Biochemist: The target is a protein called Transporter, with this sequence: MTEQNTNPLHGVTLEQILNTLVQHYEWSGLAERIDIRCFKSDPSIKSSLTFLRKTPWAREKVEKLYVKLMRTKRPL

The starting antibody Fv is: VH: QITLKESGPTLVKPTQTLTLTCTFSGFSLSTIGIEVSWIRQPPGKALEWLALIDWDDDKVNNPSLKSRLTVTKDTSKNQVVLTMTNMDPVDTATYYCARATDIISFAYWGQGTLVTVSS VL: DIQMTQSPSSLSTSVGDRVTITCRASQGIPNFFAWYQQKPGKAPKLLIYEASTLHSGVASRFSGSGSGTDFTFTISSLQPEDVATYFCQQDLQLRLTFGQGTKLEIK

All structures and outcomes here come from computation, with no experimental measurement.

The first step swaps LC Q27->S and LC L96->T (LC and HC mark the light and heavy chains, each numbered sequentially; unmarked residues are the target's). The glutamine grazes E3 and T6, and the leucine grazes R71. Should these go into affinity maturation?

Structural biologist: No; they are predicted to undermine binding severely. The variant has no reliable placement on the target, and such faint original contacts don't explain why.

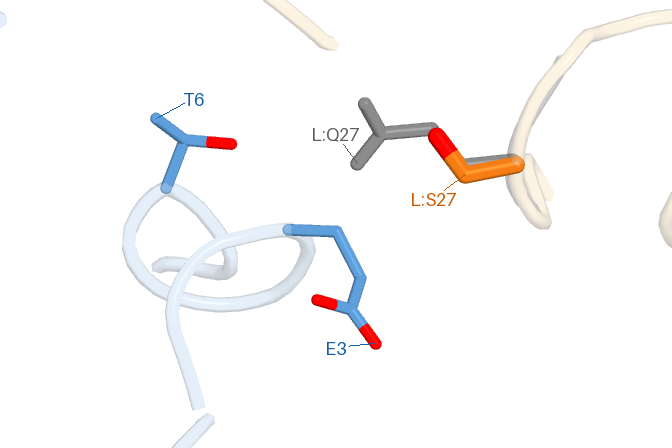
LC Q27->S overlaid on the earlier pose near E3 and T6, with the old side chain gray, the new one orange and target residues blue. In every panel, a dashed line is a polar contact in that particular model; the text counts only contacts that most of the models share.

Biochemist: HC D102 forms a salt bridge with R33, hydrogen-bonds to Y25 and touches L65, while LC F32 rests against K64 and V67. With HC D102->F and LC F32->L, would binding suffer?

Structural biologist: Yes, predicted binding suffers badly, and no convincing complex emerges. Losing either the charge pair or the light chain's aromatic ring could be responsible.

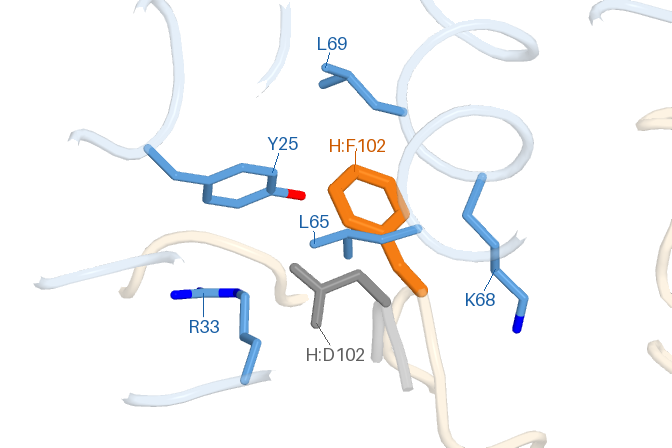
HC D102->F overlaid on the earlier pose, with Y25, R33 and L65.

Biochemist: Would LC F32->I alone, replacing that ring against K64 and V67, bind better or worse than the starting design?

Structural biologist: Far worse, by prediction, with no dependable pose. Isoleucine is still hydrophobic, so the site probably needs the ring's broad, flat shape.

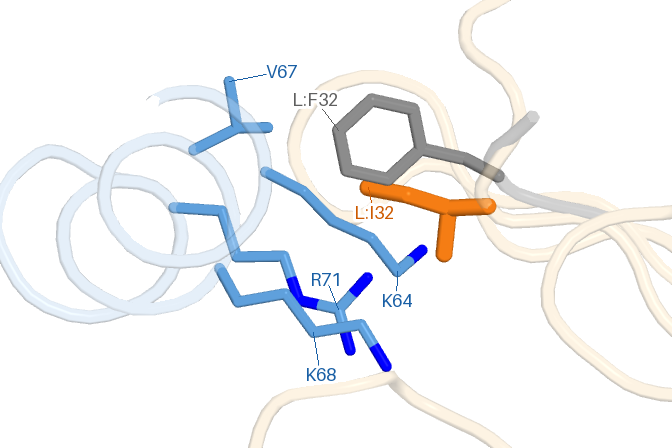
LC F32->I overlaid on the earlier pose, with K64, V67 and K68.

Biochemist: Next come LC P30->S and LC R95->P, where neither old residue keeps steady contact with the target. Which way does affinity shift?

Structural biologist: Upward, in the prediction, making this the best design so far. LC P95 only brushes L76, but HC V60 now meets T72, LC F32 reaches K68, and LC N31 hydrogen-bonds to K64. Packing by LC E50 and LC Q93 is lost. Proline may steady its loop, or removing arginine may suit this positively charged surface, though neither swap is isolated. Both carry forward.

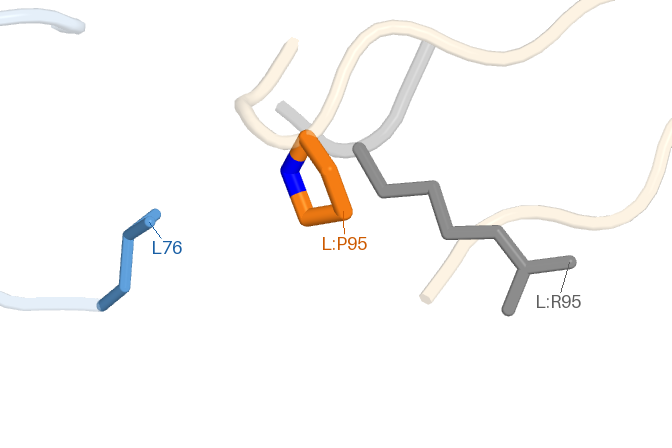
LC R95->P beside L76.

Biochemist: HC L52 lies against T72, and LC D91 forms salt bridges with K68 and R71. Should HC L52->D and LC D91->R go into maturation?

Structural biologist: No; modelled binding falls sharply, leaving no credible pose. Arginine probably repels the two positive residues, and burying aspartate against T72 may add a penalty.

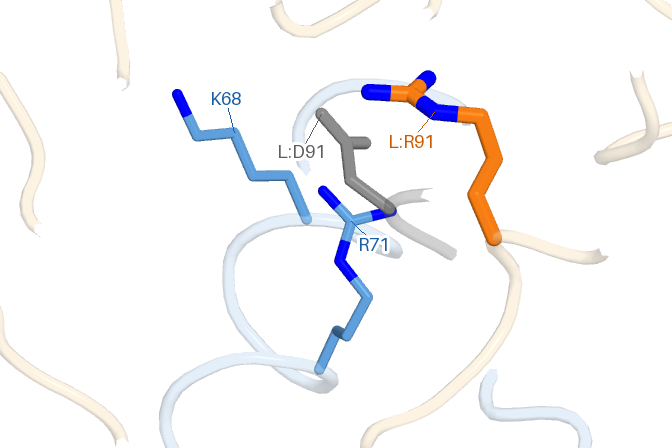
LC D91->R with K68 and R71.

Biochemist: HC T101 only skims K68. Would binding suffer with HC T101->A?

Structural biologist: No, it is expected to hold steady. Alanine makes no lasting contact, and gains elsewhere, including backbone hydrogen bonds to K68, may offset losses such as HC D58's hold on T72. The threonine seems dispensable, but the swap isn't kept.

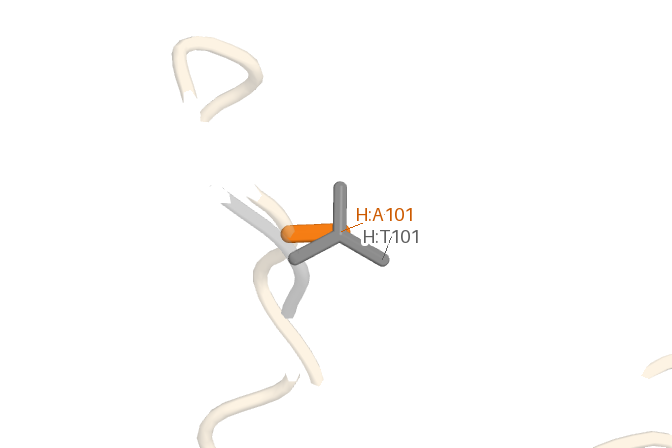
HC T101->A, with no target residue near enough to show.

Biochemist: LC F32 covers K64, V67 and K68, while LC L94 nestles among R71, T72 and L76. Would LC F32->E with LC L94->W bind better or worse than the best design so far?

Structural biologist: Much worse, the predictions say, and its placement is uncertain. Glutamate might seem suited to lysines, but the ring probably uses their hydrocarbon stems. Tryptophan may also crowd the leucine's niche.

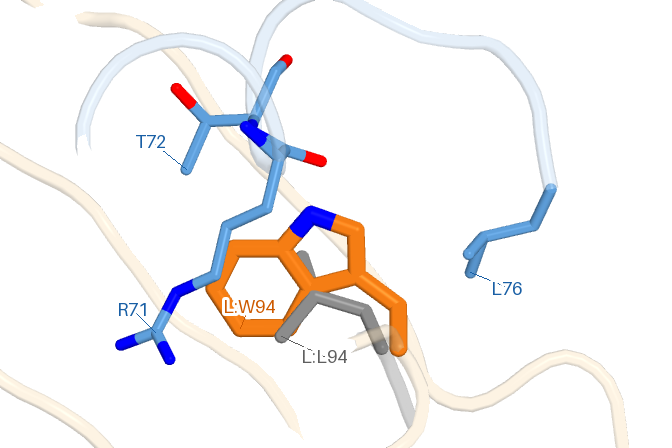
LC L94->W overlaid on the earlier pose, with R71, T72 and L76.

Biochemist: HC I32 touches Y25 and has a backbone hydrogen bond to R33; HC D102 engages Y25, R33 and L65. Where do HC I32->D and HC D102->Y take affinity?

Structural biologist: Downward, as modelled, and the pose shifts. HC D32 takes over the R33 salt bridge but sits near the target's like-charged E32. HC Y102 hydrogen-bonds to R33's backbone and leans on L65 and K68, without the bond to Y25. The relocated charge apparently fails to replace the original arrangement.

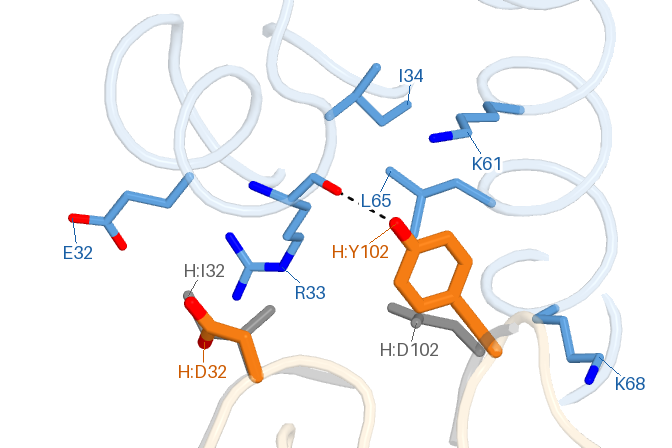
HC I32->D and HC D102->Y near the target's E32, R33, L65 and K68, with the old binder overlaid on the new pose.

Biochemist: LC N31 hydrogen-bonds to K64, and LC Q93 to T6. Do LC N31->W and LC Q93->H belong in the maturation round?

Structural biologist: No; they weaken predicted binding. Histidine keeps a bond to T6, whereas tryptophan merely lies against K64. That lost hydrogen bond is a plausible cause, though either swap could contribute.

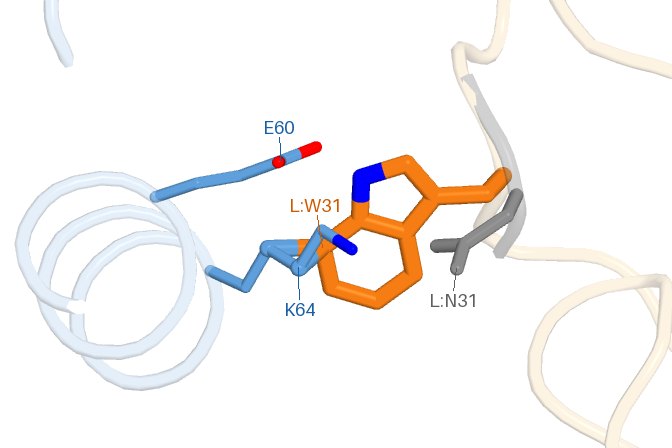
LC N31->W with E60 and K64.

Biochemist: Suppose LC N31->W comes with HC L52->S, replacing both the K64 bonding partner and the leucine against T72. Would binding suffer?

Structural biologist: Yes, heavily in the prediction, with no trustworthy pose. The drop exceeds that of the previous tryptophan variant, hinting that small, polar serine cannot replace leucine's packing.

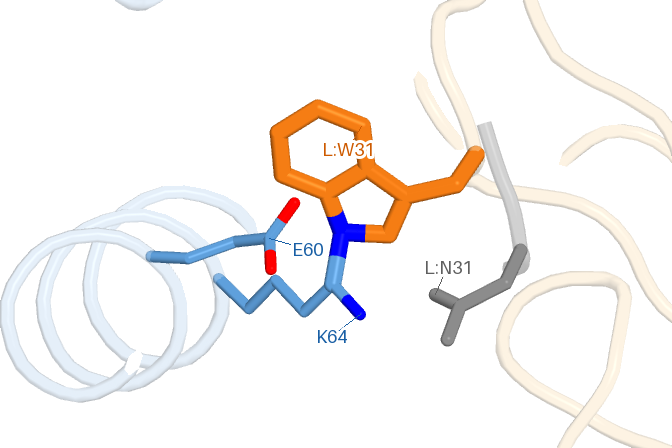
LC N31->W beside E60 and K64.

Biochemist: HC D102->N neutralizes R33's partner, and LC F32->I removes the ring over K64, V67 and K68. Better or worse than the best design so far?

Structural biologist: Computed binding is far worse, without a settled pose. LC F32->I was already damaging alone, so the cost of asparagine remains unclear.

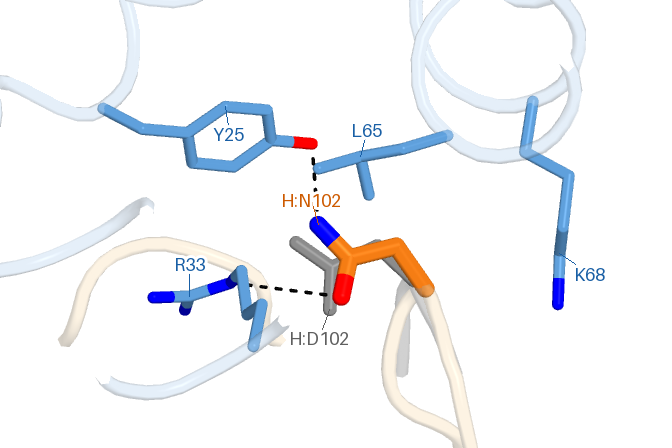
HC D102->N with Y25, R33, L65 and K68.

Biochemist: Which way does affinity move with HC L52->Q, at the T72 contact, and LC F32->Y, on that same ring?

Structural biologist: Downward, by prediction. Tyrosine preserves the ring's contacts, but glutamine scarcely reaches T72, and LC Q93 loses its bond to T6. Poorer packing at T72 may explain it, though the added hydroxyl could also matter.

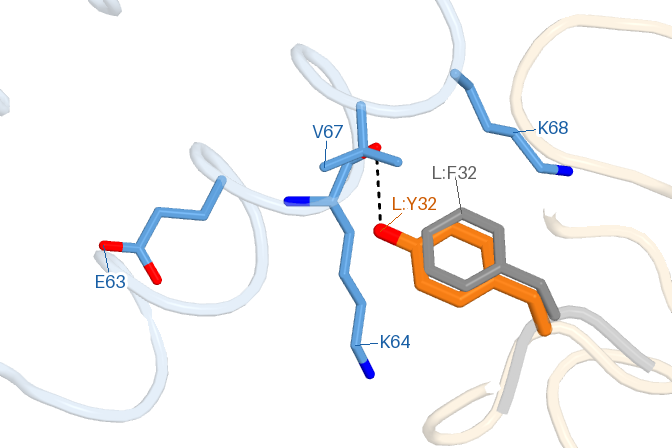
LC F32->Y with E63, K64, V67 and K68.

Biochemist: HC D56 forms a salt bridge with K73. Should HC D56->E go into maturation?

Structural biologist: Yes; it is predicted to boost binding. Glutamate keeps the bridge and, probably through its extra reach, touches and hydrogen-bonds to H24. HC D54 also pairs with K73, although HC D58 and HC V60 let go of T72. This becomes the best design so far.

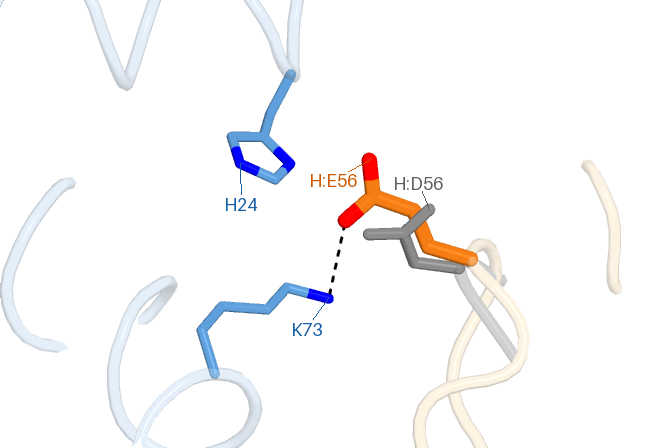
HC D56->E with H24 and K73.

Biochemist: HC D54 now bonds to T72 and pairs with K73, while HC T101 grazes K68. Would binding suffer with HC D54->S and HC T101->V?

Structural biologist: No, predicted binding actually improves, so both carry forward. Neither new residue makes steady contact, and a few contacts elsewhere fade, but HC D58 and HC V60 regain T72. Thinning a cluster of acids may let that loop settle, though valine could contribute too.

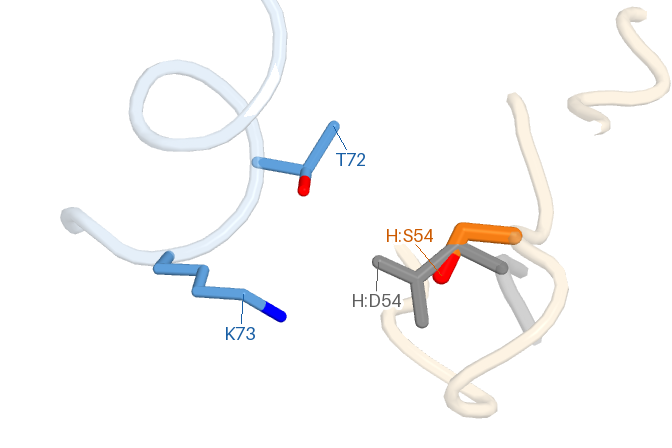
HC D54->S with T72 and K73.

Biochemist: LC D91 bridges K68 and R71, and LC L96 brushes R71. Would LC D91->Y with LC L96->F bind better or worse?

Structural biologist: Far worse, as computed. Tyrosine retains the backbone bond to R71 but loses both salt bridges, and HC D102 and HC I103 lose hydrogen bonds. Phenylalanine presses against R71 and HC E35 picks up K68, apparently too little to replace the missing acid.

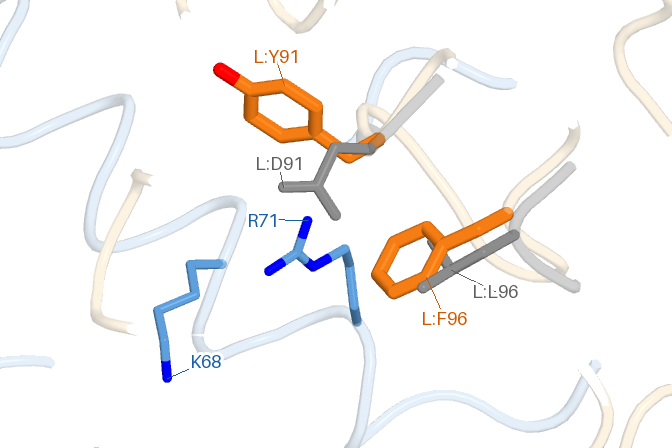
LC D91->Y and LC L96->F with K68 and R71.

Biochemist: And which direction for LC L96->Q alone, at that glancing contact with R71?

Structural biologist: Neither; predicted affinity is about the same. Glutamine also just brushes R71, which may explain the tolerance, although HC I103 loses its backbone bond to K68. The leucine stays.

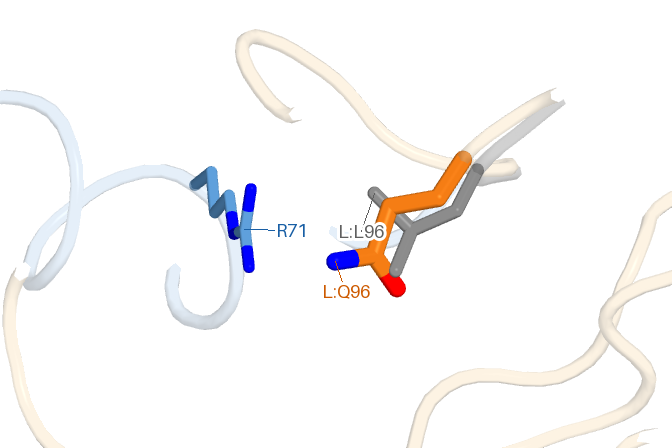
LC L96->Q beside R71.

Biochemist: Which design ranks best overall?

Structural biologist: The one carrying LC P30->S, LC R95->P, HC D56->E, HC D54->S and HC T101->V, predicted to bind far better than the start: VH: QITLKESGPTLVKPTQTLTLTCTFSGFSLSTIGIEVSWIRQPPGKALEWLALISWEDDKVNNPSLKSRLTVTKDTSKNQVVLTMTNMDPVDTATYYCARAVDIISFAYWGQGTLVTVSS VL: DIQMTQSPSSLSTSVGDRVTITCRASQGISNFFAWYQQKPGKAPKLLIYEASTLHSGVASRFSGSGSGTDFTFTISSLQPEDVATYFCQQDLQLPLTFGQGTKLEIK

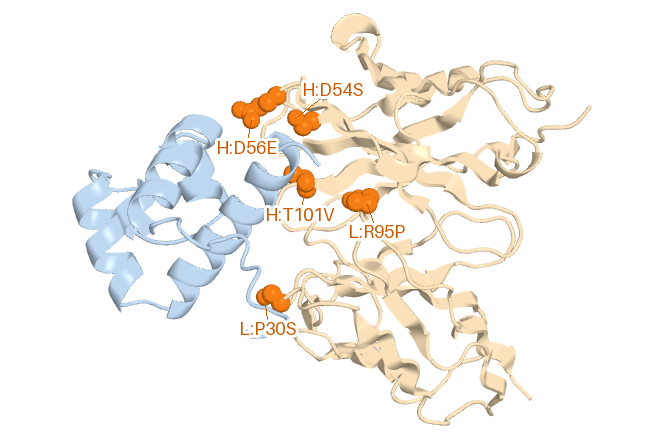
The final complex, with the target pale blue, the binder pale orange and side chains that differ from the start as orange spheres.

Biochemist: What does this target want from a binder?

Structural biologist: The predictions favor well-placed acids facing its basic helices: LC D91 at K68 and R71, HC D102 at R33, HC E35 at R71, and HC E56 and HC D58 at K73, with that glutamate also reaching H24. Around them, they favor a flat aromatic at LC F32, aliphatic packing from HC L52 and LC L94 near T72, and a hydrogen-bonding side chain at LC N31. Loop positions with little direct contact also seem to matter.

They disfavor variants that remove the acid at LC D91 or HC D102, lose the LC F32 ring or make HC L52 polar, although most of that evidence comes from paired swaps. Not every acid is needed, as HC S54 suggests: placement appears to count for more than total negative charge.